# Variants of a minibinder against a CoA-binding domain-containing protein

Target, a CoA-binding domain-containing protein: MPAVDGLDDATIRAILISVRRIAVVGASPKPTRPSNEVLGVLIDRGYETFPVNPGHAGALIRGRPAFARLADVPVPLDMIDVFRNSAAAGEAVDAALALPSPPRVIWMQLGVINEPAAGRARARGLTVVMNRCPAIELRRLRIDRP

Starting binder: MTEEEREEARQLAAHARAAAQMGVVLPPDLIRRVEVAGTAAKEGEPLPEPVDTLADEYKEDRDRWRASQ

The predicted pose of the binder on its target:
Amino acid sequence: MPAVDGLDDATIRAILISVRRIAVVGASPKPTRPSNEVLGVLIDRGYETFPVNPGHAGALIRGRPAFARLADVPVPLDMIDVFRNSAAAGEAVDAALALPSPPRVIWMQLGVINEPAAGRARARGLTVVMNRCPAIELRRLRIDRP
Amino acid sequence: MTEEEREEARQLAAHARAAAQMGVVLPPDLIRRVEVAGTAAKEGEPLPEPVDTLADEYKEDRDRWRASQ
Repeated sequence: MPAVDGLDDATIRAILISVRRIAVVGASPKPTRPSNEVLGVLIDRGYETFPVNPGHAGALIRGRPAFARLADVPVPLDMIDVFRNSAAAGEAVDAALALPSPPRVIWMQLGVINEPAAGRARARGLTVVMNRCPAIELRRLRIDRP
Repeated sequence: MTEEEREEARQLAAHARAAAQMGVVLPPDLIRRVEVAGTAAKEGEPLPEPVDTLADEYKEDRDRWRASQ
């Protein structure tokens, strides 16, 4: 198996081509933080993005209103991108699974790995990416988005 | 100091390592300091220097390297 999440390049490509609405869990308003830079890349690539961070709820992050919780996002999500430690990522997964319309994809960022939470998400039919960055994968796989 | 700062240090270290794997060349002292911070964060220890300082230096050096390519 080539990666921690067991996914191949074709699967990663299909995810990044098909998702549109992405919550960035743990987004920071500070421009030099990885969560801010990745949010910016997703915006530039044409994704609809929703920063989620209880500590910054109500603020603007890259011009987007930040929400305290996933449940506060007013539209169904295709994917969540989790910038939390591996234990807290489990909480984000459970919050996503509790949504009336759960996302199809859980994406855990670089250094974020939680197999038990991934198992719970997969049992509900979700795809789980771990230890990857969507900004890096877009460039690595040469995915051209407007 | 805070758990938020430790989370950011862990993320910074992971992203710096990925950048190096993709060929970004950064000053060795910066690499060492980022790795030390990431390790401290994983162990729940106080960070040896502010994460914002490290993040600012990382972005500046990375961007300078990219501009020189």

However plausible, all structures and binding effects described here are computed, not measured.

## 1. E7S

E7S is predicted to weaken binding greatly relative to the starting design, which remains the baseline. Glu7, in binder helix 1, lies against target Arg84 and forms a salt bridge with it. The serine design cannot be placed reliably, but losing that charge pair is a likely cause.

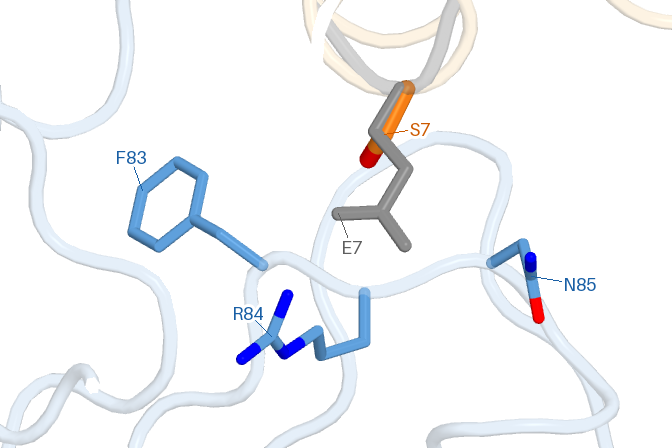
E7S overlaid on the baseline pose, with the old side chain gray, the new one orange, and target Phe83, Arg84 and Asn85 blue. Dashes in these pictures mark polar contacts in a single prediction; some don't hold up in repeat predictions, and the text doesn't count them.

## 2. R62Y

R62Y, in helix 3, is predicted to be very harmful. Binder Arg62 pairs with target Glu37, a salt bridge that neutral tyrosine cannot make. The design has no dependable pose, so this explanation is an inference.

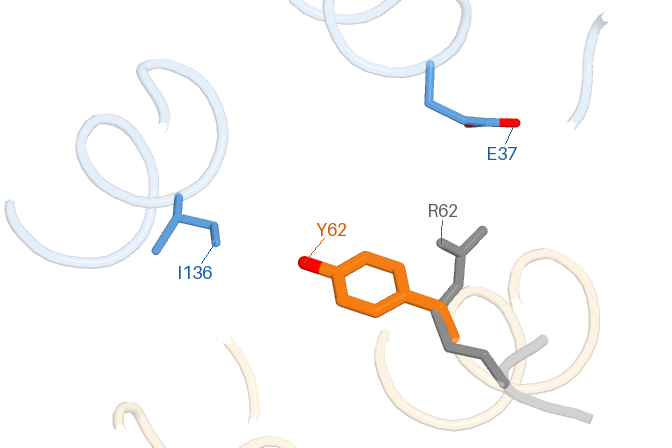
R62Y with target Glu37 and Ile136.

## 3. K59L

With K59L, predicted binding is much weaker. Lys59 of binder helix 3 rests on target Thr32 and forms a salt bridge with Glu37. Leucine may suit these polar neighbors poorly, although its placement is uncertain.

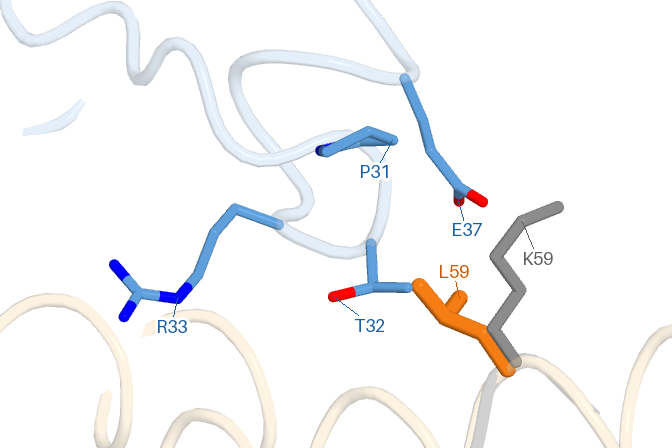
K59L overlaid on the baseline pose, near target Thr32, Arg33 and Glu37.

## 4. Q11Y

Q11Y is predicted to impair binding. In binder helix 1, Gln11 fits against target Pro34 and Phe83. A rigid ring may be hard to accommodate there, but no reliable pose shows whether it is.

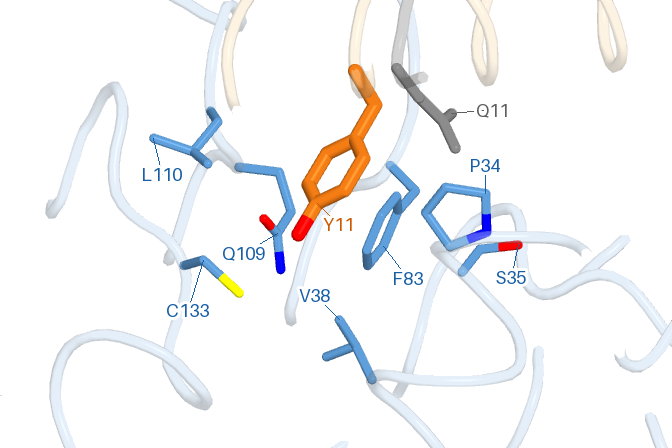
Q11Y with target Pro34, Phe83, Gln109 and Leu110.

## 5. E7D

E7D is predicted to strengthen binding greatly, and this design becomes the baseline. The shorter acid keeps both the packing and the salt bridge with target Arg84, and adds a hydrogen bond to the Asn85 backbone. Nearby, binder Glu4 replaces Glu8 as the partner of target Arg33, Glu8 bonds to target Ser35, and binder His15 loses its bond to target Gln109. The gain may reflect this wider rearrangement as well as the new backbone bond.

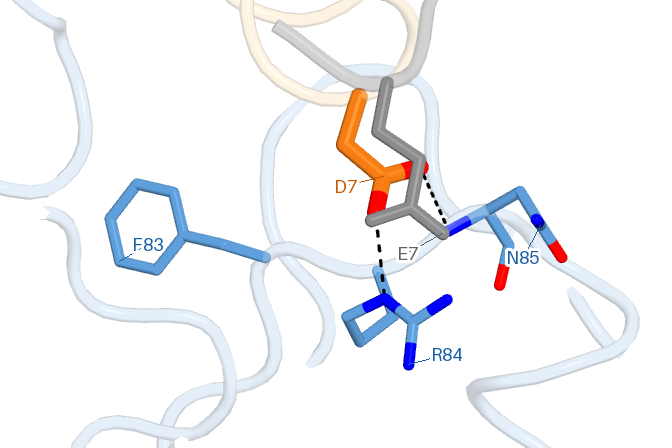
E7D with target Phe83, Arg84 and Asn85.

## 6. Q11L

Q11L is predicted to be harmful. Leucine preserves the contacts with target Pro34 and Phe83 but lacks the amide through which binder Gln11 now bonds to the target's Leu110 backbone. Although binder His15 regains its bond to target Gln109, nonpolar packing seems an incomplete substitute for glutamine.

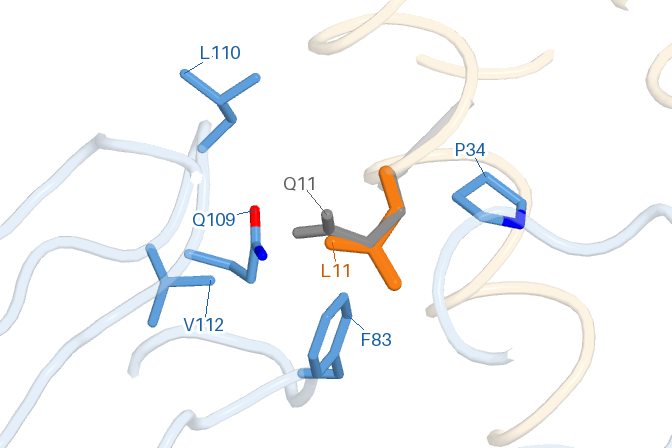
Q11L with target Pro34, Phe83 and Leu110.

## 7. K59L

Repeated on the Asp7 baseline, K59L is predicted to impair binding severely. Leucine still touches target Thr32 but no longer reaches Glu37, and binder Asp56 loses its hydrogen bond to Thr32. Lysine makes no salt bridge in this baseline, so its reach and polar tip may matter even without one.

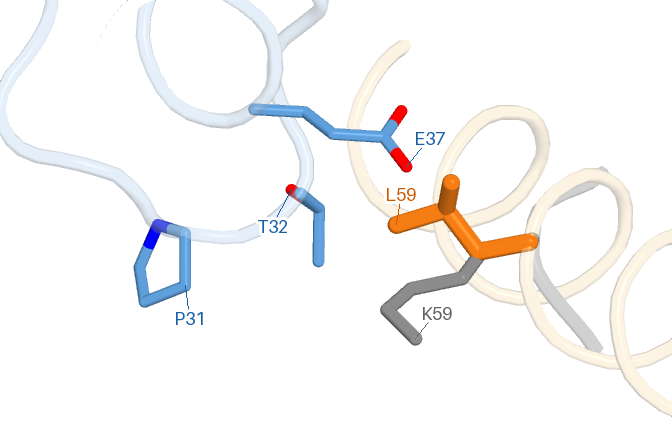
K59L with target Pro31, Thr32 and Glu37.

## 8. A55S

A55S gives far weaker predicted binding. Ala55, in binder helix 3, sits against target Thr32, where an added hydroxyl could be costly to bury. The serine design's pose is too uncertain to confirm this.

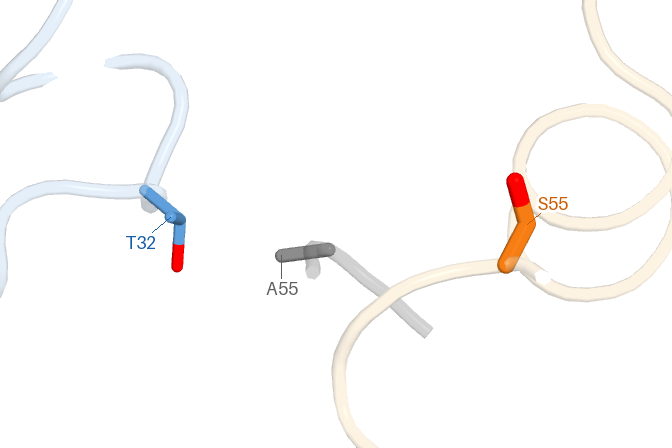
A55S overlaid on the baseline pose, beside target Thr32.

## 9. R10E

R10E is predicted to improve binding and joins E7D in the baseline. Both side chains at this helix 1 position only graze target Asn85. Elsewhere, binder Glu3 gains a salt bridge with target Arg84, binder Asp7 gains a bond to Asn85, and binder Glu8 leaves target Ser35 to take Arg33 back from Glu4. Reversing the charge plausibly suits this arginine-bearing part of the target.

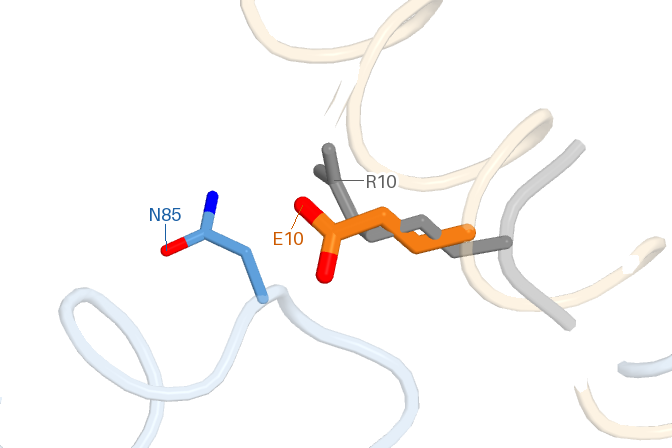
R10E beside target Asn85.

## 10. A14M

A14M is predicted to weaken binding sharply. Ala14 of binder helix 1 lies against target Leu110; methionine keeps that contact and extends to Gly111. The contacts do not explain the penalty, though space beside this loop may be tight.

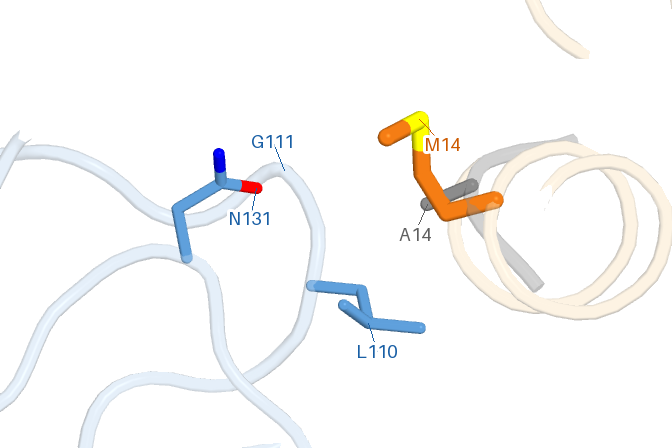
A14M with target Leu110, Gly111 and Asn131.

## 11. E10T

After E10T, predicted binding is much weaker. Threonine gives up the marginal contact with target Asn85 and makes no consistent contact of its own. So small a difference hardly accounts for the result, suggesting that the negative charge matters.

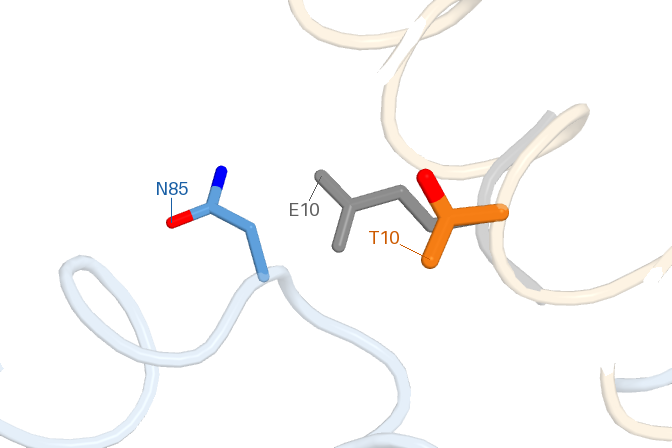
E10T beside target Asn85.

## 12. D52L

D52L is predicted to impair binding. Asp52, in binder helix 3, forms salt bridges with target Lys30 and Arg33, whereas leucine merely leans on them. Binder Gln11 also loses its bond to the target backbone. New hydrogen bonds to target Ser28 and Thr32 apparently fail to compensate.

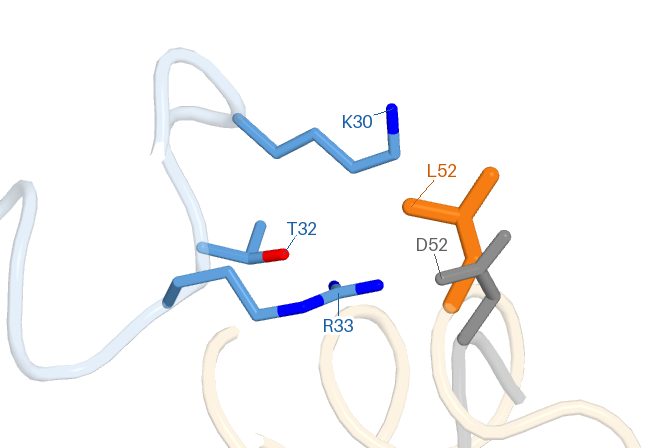
D52L with target Lys30, Thr32 and Arg33.

## 13. K59F

K59F is predicted to weaken binding. Where the baseline's lysine touches only target Thr32, phenylalanine also meets Arg33 and Pro34. The pose shifts, however: binder Glu3 loses target Arg84 and Asn85, and binder Glu4 loses target His56. These losses may outweigh the ring's packing and the new helix 1 contacts with target Phe83 and Asn85.

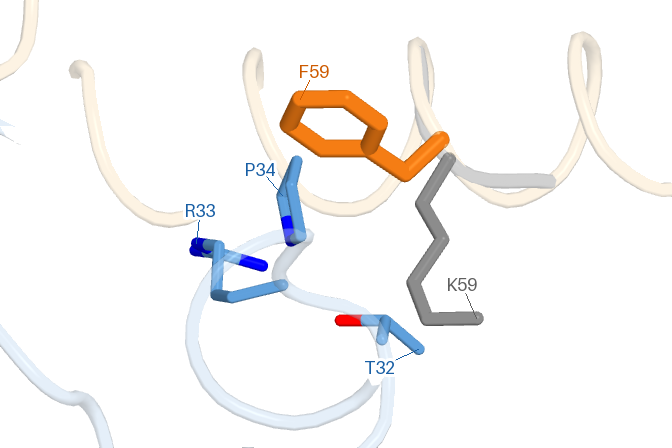
K59F near target Thr32, Arg33 and Pro34, with the baseline binder overlaid on the new pose.

## 14. A14I

A14I is predicted to be highly harmful. The design cannot be positioned with confidence, so the fate of alanine's contact with target Leu110 is unknown. Together with A14M, it suggests little room for larger side chains, whether flexible or branched.

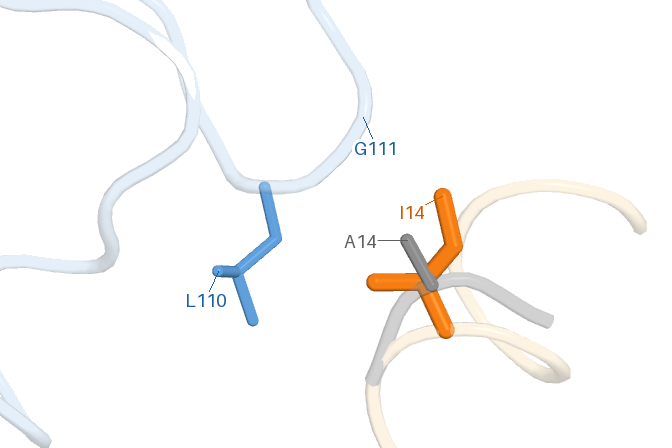
A14I with target Leu110 and Gly111.

## 15. D7E

The reversion D7E is predicted to be harmless, leaving binding about the same, and the baseline keeps Asp7. Glutamate now reproduces aspartate's salt bridge with target Arg84 and its hydrogen bonds to Asn85. Aspartate's earlier advantage thus seems to depend on context: with binder Glu10 present, either acid serves.

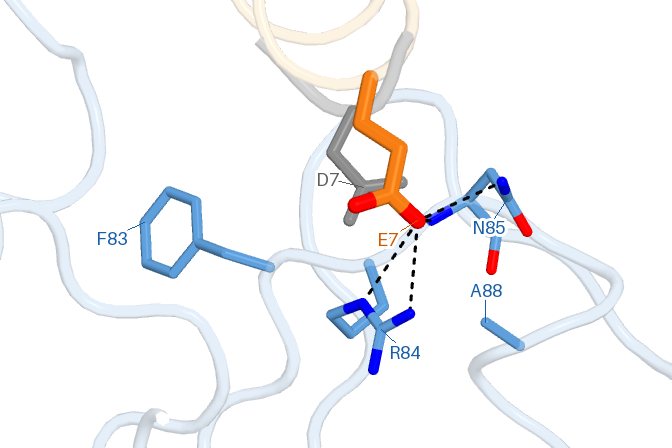
D7E with target Phe83, Arg84, Asn85 and Ala88.

## 16. D7L

With D7L, predicted binding is far weaker. Leucine lies against target Phe83 and Arg84 but forfeits the salt bridge and the bonds to Asn85, while binder Glu3 also loses its pairing with Arg84. As with serine, the missing carboxylate is the likely cause.

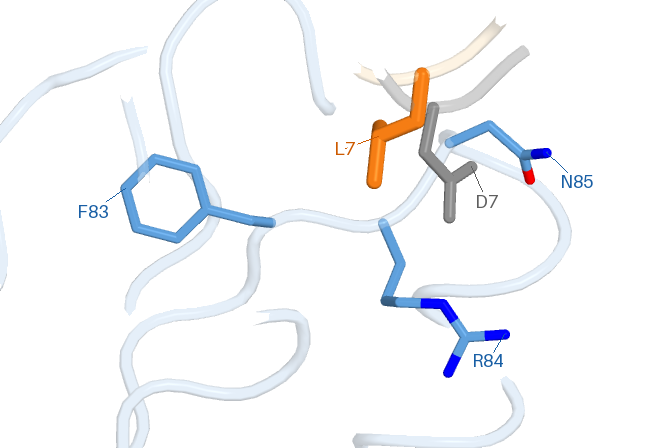
D7L with target Phe83, Arg84 and Asn85.

## 17. A9M

A9M is predicted to be helpful, and the change is kept. Neither residue at this helix 1 position makes lasting contact with the target. Elsewhere, binder Glu8 gains a hydrogen bond to target Ser28, and binder Gln11 and Val51 settle against target Pro34 and Arg33, respectively. The effect is presumably indirect, perhaps through how the helices sit.

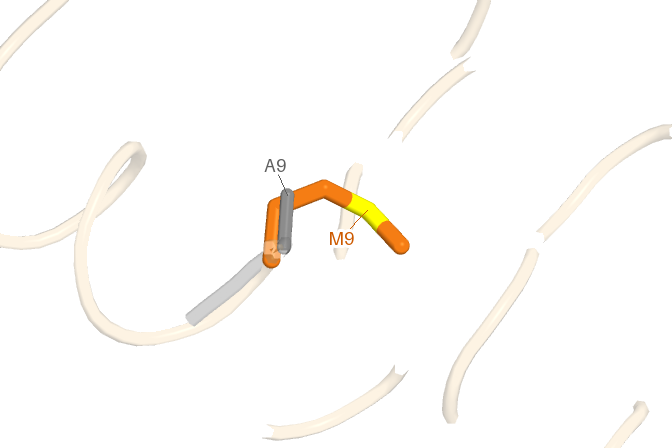
A9M, with no target residue near enough to be drawn.

## The best design and what the predictions favor

The best design is E7D/A9M/R10E, whose predicted binding is much stronger than the starting design's and whose interface is modelled with confidence.

Final binder: MTEEERDEMEQLAAHARAAAQMGVVLPPDLIRRVEVAGTAAKEGEPLPEPVDTLADEYKEDRDRWRASQ

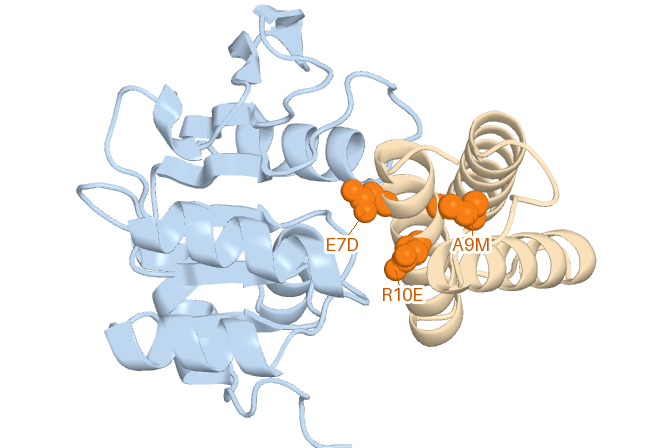
The final complex, with the target pale blue, the binder pale orange and the E7D/A9M/R10E side chains as orange spheres.

In binder helix 1, the predictions favor an acid at position 7 to engage target Arg84 and Asn85, supported by binder Glu3 and Glu10. They prefer glutamine at 11, which combines packing on target Pro34 and Phe83 with a bond to the Leu110 backbone, and a small alanine at 14. Methionine at 9 appears to help indirectly. Binder Glu8, His15 and Met22 also line the modelled interface, though no design varies them.

In helix 3, the predictions favor Asp52 facing target Lys30 and Arg33, Ala55 and Lys59 against target Thr32, and Arg62 paired with target Glu37. They disfavor added bulk at 14, a hydroxyl at 55, and trading the interface's charged or hydrogen-bonding side chains for nonpolar or aromatic ones, even when the replacement touches more of the target.